Recognition of a Kazal-type inhibitor by an antibody Fv

The surface covered by the binder comprised a largely nonpolar loop and two helical stretches, one presenting glutamates and the other a leucine and an arginine. It belonged to serine peptidase inhibitor, Kazal type 4, from ray-finned fish (Actinopterygii). All structures and binding effects described here were computed, and none was measured.

Target sequence: MSTGVLLFGLLLLLTSGAEGSYGSTRTPVCAELAEILACPMNLAPVCGSDGNTYANECLLCVERLRTKSEILITRDGGC

Starting Fv: VH: QVQLQQSDAELVKPGASVKISCKASGYTFTSSTMHWAKQKPEQGLEWIGYIDPANGETKYNEKFKGKATLTADKSSSTAYMQLNSLTSEDSAVYFCKRLRKDHWGQGTTLTVSS VL: DIQMTQSPASLSVSVGETVTITCRASENVGHVLAWYQQKQGKSPQLLVYAADVLKDGVPSRFSGSGSGTQYSLKINSLQSEDFGSYYCQHSLDYPFTFGGGTRLEIK

This is the structural model for those sequences.
């Protein structure tokens, strides 16, 4: 799935679609965290598909790595 | 094959400055921040700071502000750390390390003696 | 700053023994914790990252565990090549800090 797809410009959905919405599930961007994780604190909470609130996307990526689970982001902001 | 090659050991007098280099090869130099650490035999490892070679952004451990200056040269894929106003407390082994992967330089021993 | 308190400072043990090294953080580090091995005269080498993820190529006799403020590295059935120094490090927030180290020596 394409991360960074213009989330607001799907073919045919421009006739009735919405842009700017974060009500849909998205895959976190974890590529730069392959081995040595650095999650400099910045408060930008996300809600994980596991029902947990993460202080930022990086911390959600740490949990994905640890558990080998497919935690997705269900919304920006806490659950 | 990724390599971080540091400059040779230095023997210097108090009050001098030194510039330690870390030449990267085997990866895109600007794709990862470069970190520096200090190790004294009895005091373990200390994180000094980083430089992002893509844009020159730096971050320093407050303990090393004014002591260390981090720079990077994209054209030579080389990061540098300058240490100023040297004292015997600066005698240590200094490592560079790439953030994203477990790649360390071999270390540069600095000896500050009168 | 988050302080990392590592214990013990040194151990004298025999090949085949099992050891546990602990690291206590002054604040929750959110599993953003690594373990390094360092041989004398060499740079540190990563063993475990994200608290409990073993780096590829590291023998399975090494394992990490813990959460919040308490973390451990366990080495089962020590081998002669395991002697050296071990450090924990958090990288949750700047400045990154290391534990004081554990020197693992042959009895």
């Amino acid at each position: 799935m394409s991360t960074g797809v213009l989330l607001f410009g799907l073919l045919l959905l421009l006739t009735s679609g919405a842009e700017g919405s974060y009500g849909s599930t998205r895959t976190p961007v974890c590529a730069e965290l392959a081995e040595i994780l650095a999650c400099p604190m910045n408060l930008a909470p996300v809600c994980g598909s596991d029902g947990n609130t993460y202080a930022n996307e990086c911390l959600l990526c740490v949990e994905r790595l640890r558990t080998k689970s497919e935690i997705l982001i269900t919304r920006d902001g806490g659950c | 094959q990724v390599q971080l090659q540091q400059s040779d050991a230095e023997l210097v007098k108090p009050g001098a400055s030194v510039k330690i280099s870390c030449k990267a090869s085997g990866y895109t130099f600007t794709s990862s921040t470069m970190h520096w650490a200090k190790q004294k035999p009895e005091q373990g490892l200390e994180w000094i700071g980083y430089i992002d070679p893509a844009n020159g952004e730096t971050k320093y451990n407050e303990k090393f502000k004014g002591k260390a200056t981090l720079t990077a040269d994209k054209s030579s894929s080389t990061a540098y750390m300058q240490l100023n106003s040297l004292t015997s407390e600066d005698s240590a082994v200094y490592f560079c390390k790439r953030l994203r992967k477990d790649h360390w330089g071999q270390g540069t021993t600095l000896t500050v003696s009168s | 700053d988050i302080q990392m308190t590592q214990s013990p400072a040194s151990l004298s043990v025999s090949v085949g023994e099992t050891v546990t090294i602990t690291c206590r953080a002054s604040e929750n580090v959110g599993h953003v914790l690594a373990w390094y091995q360092q041989k004398q005269g060499k740079s540190p080498q990563l063993l475990v990252y994200a608290a409990d993820v073993l780096k590829d190529g590291v023998p399975s006799r090494f394992s990490g565990s813990g959460s919040g403020t308490q973390y451990s590295l366990k080495i089962n059935s020590l081998q002669s090549e395991d002697f050296g120094s071990y450090y924990c490090q958090h990288s949750l927030d700047y400045p990154f800090t290391f534990g004081g180290g554990t020197r693992l020596e042959i009895k």

Binder residues carry the prefix H: (heavy chain) or L: (light chain) and are numbered sequentially along each chain; residues without a prefix are the target's. At the start, CDR-L3 lay along the loop from Leu37 to Met41, CDR-L1 and CDR-L2 converged on Arg66, and CDR-H3 reached Glu32 and Ala38. Each round modified the best design so far, called the baseline.

Round 1. The pairing of H:p.Leu99Val with L:p.His31Ser was, as modelled, a loss for binding. H:Leu99 in CDR-H3 had rested against Ala38, while L:His31 in CDR-L1 had lain against Arg66 and hydrogen-bonded to it. Shorter side chains may have fallen short of these partners, but the variant could not be placed reliably and was dropped.

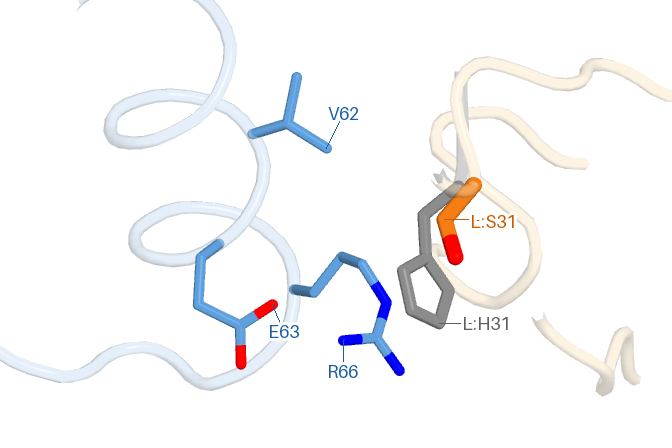
L:p.His31Ser is laid onto the baseline's pose near Val62, Glu63 and Arg66, with the old side chain gray, the new one orange and the target's residues blue. Throughout, dashed lines are the polar contacts of just the one model drawn; the description keeps to bonds found in a majority of the models.

Round 2. For the variant with H:p.Leu99Ser and L:p.Val32Phe, predicted binding deteriorated. Both original residues had touched Ala38, and L:Val32 in CDR-L1 had also met Cys39. No dependable arrangement emerged, so it could only be inferred that serine gave up nonpolar contact or that phenylalanine crowded the loop. The baseline stood.

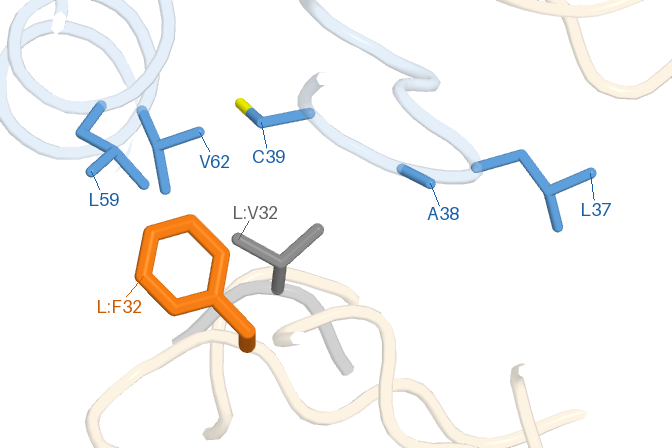
L:p.Val32Phe is shown with Leu37, Ala38, Cys39, Leu59 and Val62.

Round 3. Edited by H:p.Leu99Gly and L:p.Tyr49Trp, the binder was expected to bind less strongly. The framework residue L:Tyr49 had lain against Glu35 and Leu65. Tryptophan demanded more room there, while glycine removed the side chain that had met Ala38. Either might have been costly, but the new contacts were uncertain, and neither replacement was kept.

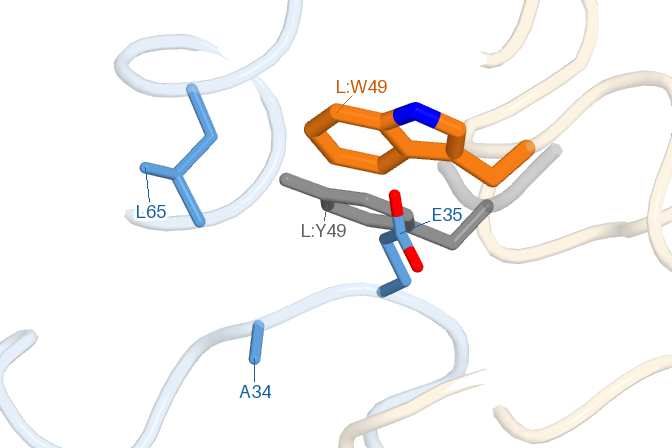
L:p.Tyr49Trp is shown with Ala34, Glu35 and Leu65.

Round 4. The variant carrying L:p.Tyr49Ser and L:p.Ser91Ile underperformed the baseline in computed binding. L:Ser91 in CDR-L3 had hydrogen-bonded to the Leu37 backbone, touched Ala38 and paired its own backbone with that of Cys39. Isoleucine put a bulky hydrocarbon in place of its hydroxyl, and L:Ser49 lacked the ring that had met Glu35 and Leu65. Without a trustworthy model of the complex, either remained a possible cause. The starting design was retained.

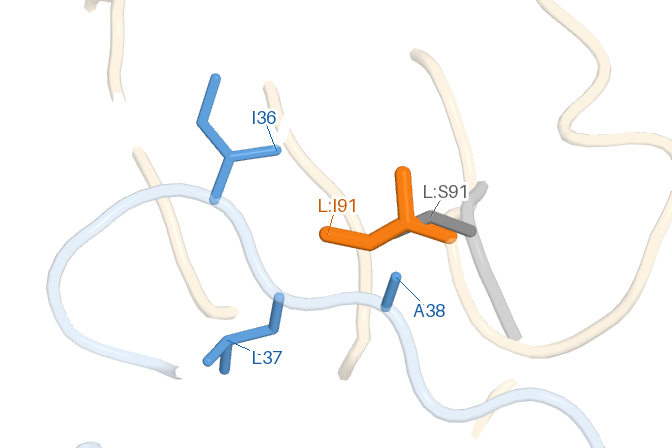
L:p.Ser91Ile is laid onto the baseline's pose near Ile36, Leu37 and Ala38.

Round 5. The L:p.Asp93Gly variant was predicted to bind the target far better. L:Asp93 in CDR-L3 had leaned on Met41, whereas glycine formed a main-chain hydrogen bond with the Cys39 backbone. Alongside, L:Leu92 gained contact with Cys39 and L:Tyr94 left Pro40. Glycine allows backbone angles that other residues disfavor, and probably let the two loops align. This variant became the baseline.

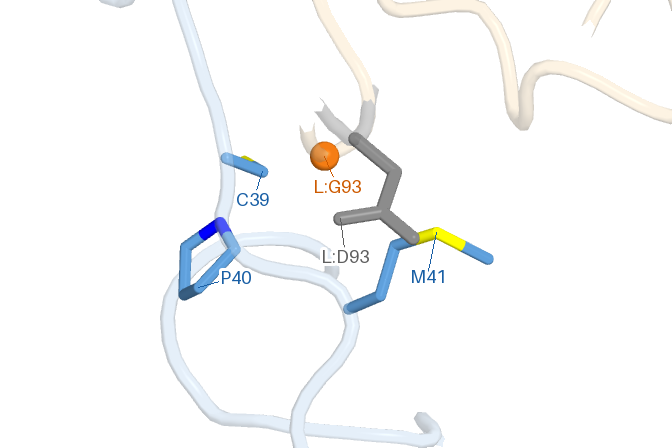
L:p.Asp93Gly is shown with Cys39, Pro40 and Met41.

Round 6. In terms of modelled binding, L:p.Gly30His with L:p.Phe96Trp was an improvement over the baseline. L:Gly30 in CDR-L1 had only grazed Leu59 and Val62, while histidine settled against Leu59. In CDR-L3, L:Trp96 kept phenylalanine's contact with Ala38, although H:Leu99 lost its own. Either new ring could have covered more nonpolar surface, and their contributions were not separated. Both were carried forward.

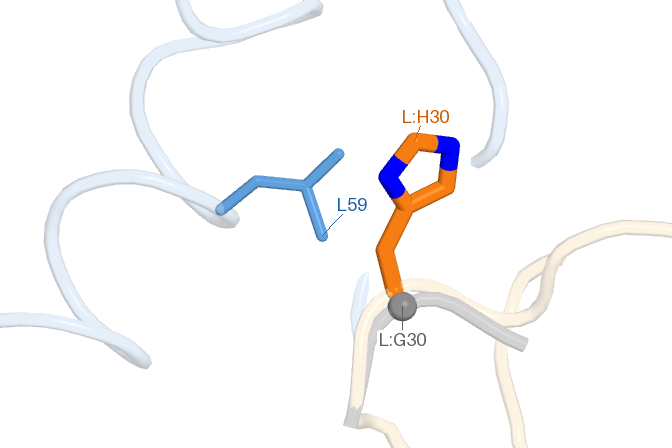
L:p.Gly30His is shown with Leu59.

Round 7. The replacement L:p.Leu92Lys was, by prediction, a large loss for binding. L:Leu92 in CDR-L3 had nestled against Cys39 and Met41, whose sulfur-containing side chains suit a hydrocarbon partner. The variant had no well-defined placement, but the cost of stripping water from a charged amine at this patch offered a likely explanation. Leucine stayed.

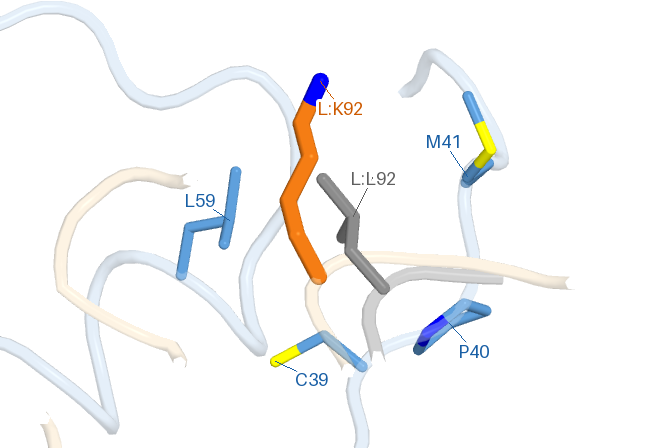
L:p.Leu92Lys is shown with Cys39, Pro40, Met41 and Leu59.

Round 8. With L:p.His31Tyr and L:p.Trp96Phe, computed binding persisted roughly unchanged. L:Tyr31 still lay against Arg66 but lacked histidine's hydrogen bond, and L:Phe96 met Ala38 as tryptophan had. Neither that bond nor the larger ring at L:96 seemed essential, though opposing effects could have cancelled. The baseline was kept.

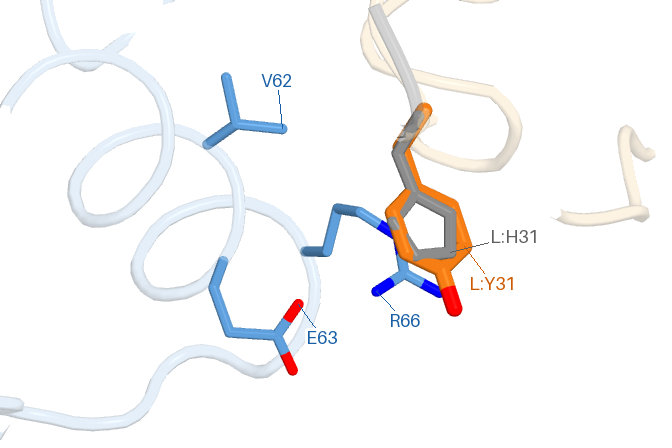
L:p.His31Tyr is shown with Val62, Glu63 and Arg66.

Round 9. After L:p.Tyr49Lys and L:p.Ser91Thr, the binder was expected to hold the target more strongly. L:Lys49 exchanged tyrosine's contacts with Glu35 and Leu65 for one with Leu37, forming no salt bridge. L:Thr91 preserved serine's interactions with Leu37, Ala38 and Cys39, having the hydroxyl that isoleucine lacked. Elsewhere, H:Leu99 reached Ile36 and H:Arg100 gained a salt bridge to Glu35. Closer engagement of CDR-H3 may have contributed, but neither replacement could be credited alone. Both entered the baseline.

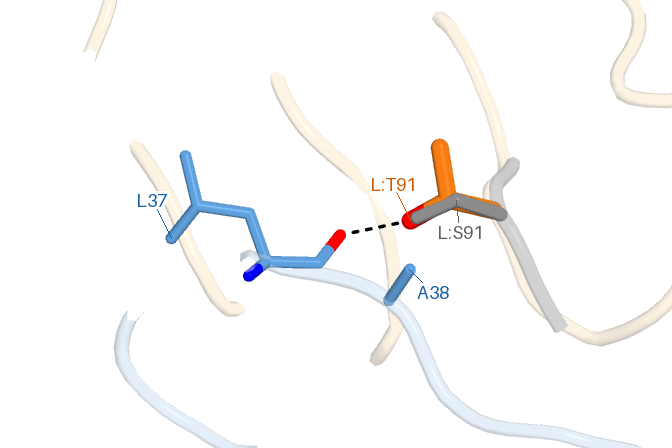
L:p.Ser91Thr is shown with Leu37 and Ala38.

Round 10. The L:p.Ala50Thr variant roughly matched the baseline in predicted binding. L:Ala50 in CDR-L2 had touched only Arg66, and threonine extended this to Val62 and Leu65. However, L:Val53 lost its contact with Leu65, so packing was perhaps redistributed more than increased. The baseline did not change.

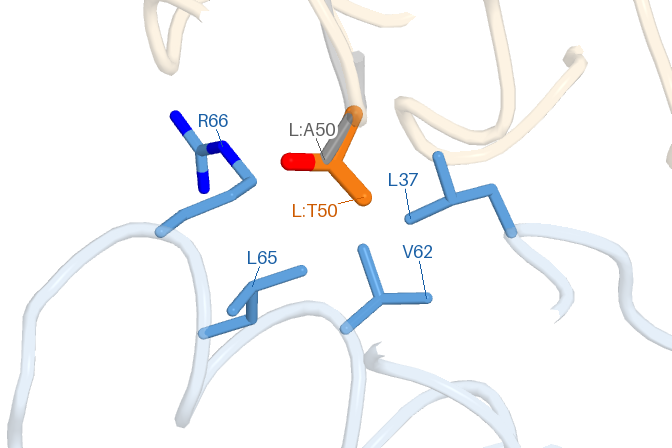
L:p.Ala50Thr is shown with Leu37, Val62, Leu65 and Arg66.

Round 11. The variant combining H:p.Asp102Asn and L:p.Ala50Thr bound the target better in the computation. Threonine repeated the exchange of contacts seen in round 10, where it had been neutral, which pointed to the CDR-H3 replacement, alone or in concert with it. H:Asp102 had made no lasting contact and asparagine merely brushed Leu37, so contacts did not explain the gain. Removing a negative charge from a loop facing Glu32 and Glu35 may have helped. Both replacements were adopted.

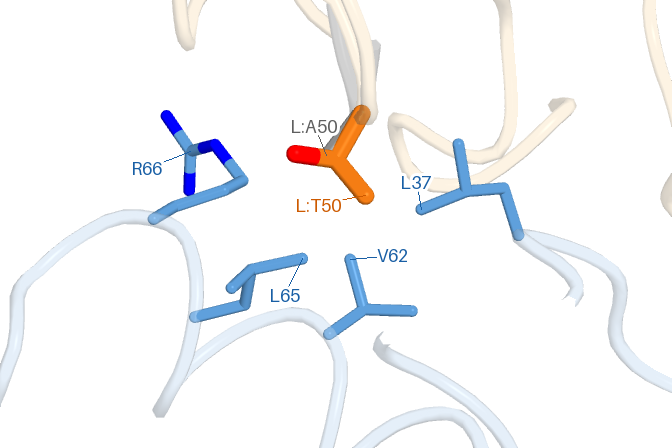
L:p.Ala50Thr appears beside Leu37, Val62, Leu65 and Arg66.

Round 12. For predicted binding, L:p.Thr50Ser was a step backward from the baseline. Lacking threonine's methyl group, serine kept Arg66 but lost Val62 and Leu65. Alanine had also lacked those contacts without penalty, in an earlier background, so lost packing was an incomplete explanation. Possibly a hydroxyl beside this nonpolar patch carried a cost that only threonine's methyl repaid. Threonine stayed.

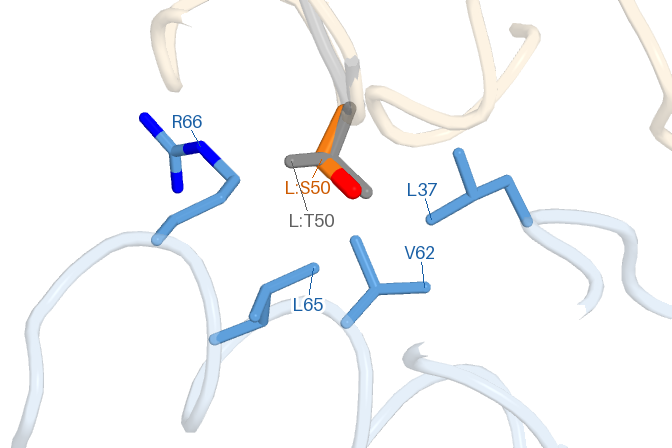
L:p.Thr50Ser is shown with Leu37, Val62, Leu65 and Arg66.

Round 13. The replacement H:p.Arg100His was, as modelled, of little consequence for binding. Arginine had formed salt bridges with Glu32 and Glu35. Histidine instead hydrogen-bonded to Glu32 and fitted against Glu32, Glu35 and Ile36, apparently offsetting the lost ion pairs. The baseline kept arginine.

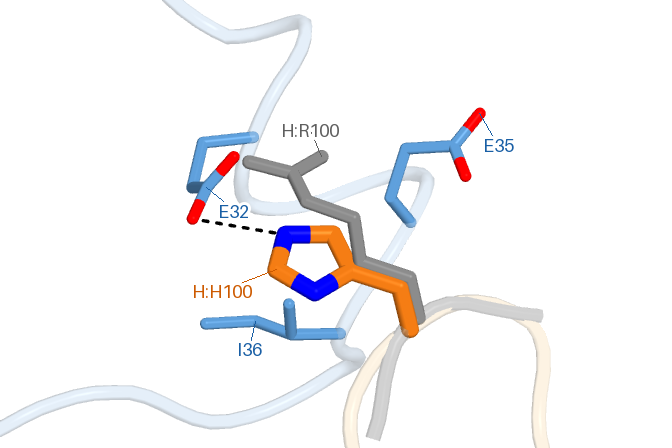
H:p.Arg100His is shown with Glu32, Glu35 and Ile36.

Round 14. For the H:p.Lys101Arg variant, expected binding remained about the same. This CDR-H3 position kept its backbone-to-backbone hydrogen bond with Glu35, and arginine added packing and a salt bridge there. H:Arg100 also gained packing against Glu35. The extra contacts brought no evident benefit, perhaps because surface ion pairs barely repay their loss of hydration. Lysine was retained.

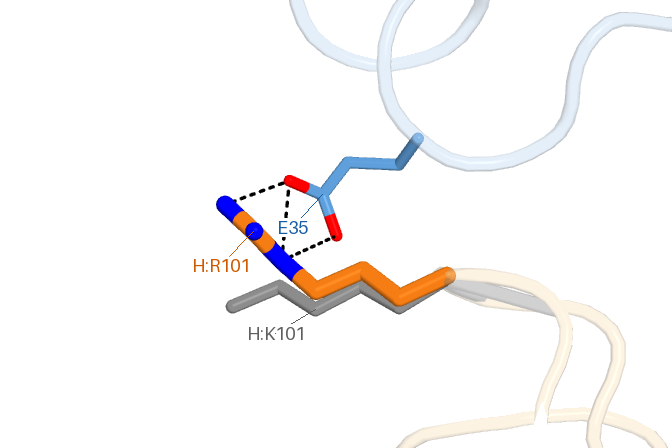
H:p.Lys101Arg is shown with Glu35.

Round 15. Edited by L:p.Thr50Ser and L:p.Gly93Glu, the binder was predicted to bind far less strongly. L:Thr50 had covered Val62, Leu65 and Arg66, and L:Gly93 had bonded to the Cys39 backbone; the variant's own geometry was unresolved. Serine alone had cost less in round 12, implicating glutamate in the further decline. Like the original aspartate, it may have hindered backbone pairing through its size, charge or restricted conformation. Both replacements were discarded.

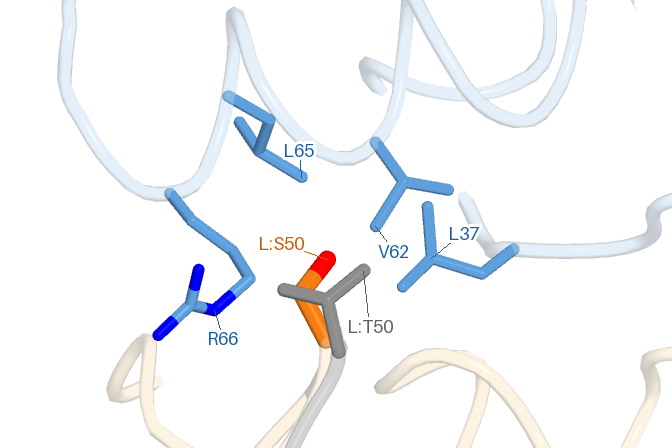
L:p.Thr50Ser appears beside Leu37, Val62, Leu65 and Arg66.

Round 16. The L:p.Val32Ile variant fell below the baseline in computed binding. Isoleucine kept valine's contacts with Ala38 and Cys39 and added Val62, so the contacts did not account for the decline. Limited room between the target's loop and helix was a plausible reason, consistent with the phenylalanine variant of round 2. Valine remained.

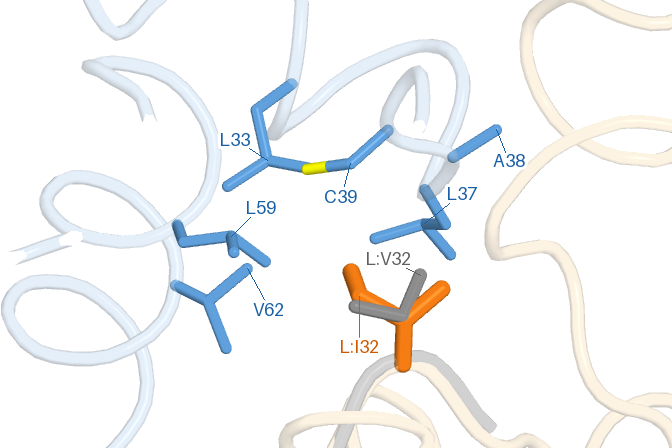
L:p.Val32Ile is shown with Leu33, Leu37, Ala38, Cys39, Leu59 and Val62.

The best design overall came from round 11. It carried H:p.Asp102Asn, L:p.Gly30His, L:p.Tyr49Lys, L:p.Ala50Thr, L:p.Ser91Thr, L:p.Asp93Gly and L:p.Phe96Trp. Its interface was modelled with confidence, and its predicted binding was far better than that of the starting Fv.

Final Fv: VH: QVQLQQSDAELVKPGASVKISCKASGYTFTSSTMHWAKQKPEQGLEWIGYIDPANGETKYNEKFKGKATLTADKSSSTAYMQLNSLTSEDSAVYFCKRLRKNHWGQGTTLTVSS VL: DIQMTQSPASLSVSVGETVTITCRASENVHHVLAWYQQKQGKSPQLLVKTADVLKDGVPSRFSGSGSGTQYSLKINSLQSEDFGSYYCQHTLGYPWTFGGGTRLEIK

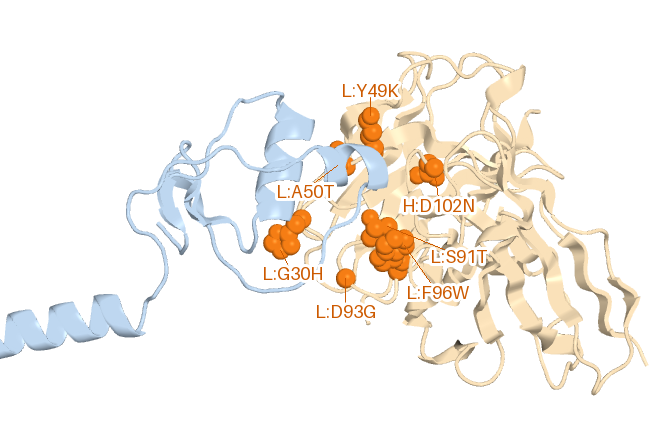
The whole final complex is shown with the target pale blue, the binder pale orange and the side chains that differ from the start as orange spheres.

Above all, the predictions favored a close fit between CDR-L3 and the target loop from Leu37 to Met41. That meant glycine at L:93 for backbone pairing with Cys39, nonpolar leucine at L:92 against Cys39 and Met41, and a small hydroxyl-bearing residue at L:91 for the Leu37 backbone. An aromatic ring at L:96 and a compact valine at L:32 covered Ala38, and L:Lys49, favored together with L:Thr91, met Leu37.

On the helix bearing Arg66, the favored design placed L:His30 against Leu59 and L:Thr50 across Val62 and Leu65, while a ring at L:31, L:Val53 and the acidic L:Asp52 surrounded the arginine. On the acidic helix, H:Leu99 met Ile36, arginine or histidine served at H:100, and lysine or arginine at H:101. Neutral asparagine was preferred to aspartate at H:102 when L:Thr50 was present.

The predictions argued against acidic residues at L:93, lysine at L:92, serine at L:50 and added bulk at L:32. Shortening H:Leu99 and placing isoleucine at L:91 were also disfavored, though only tested alongside other replacements. Extra contacts alone were no assurance of better predicted binding.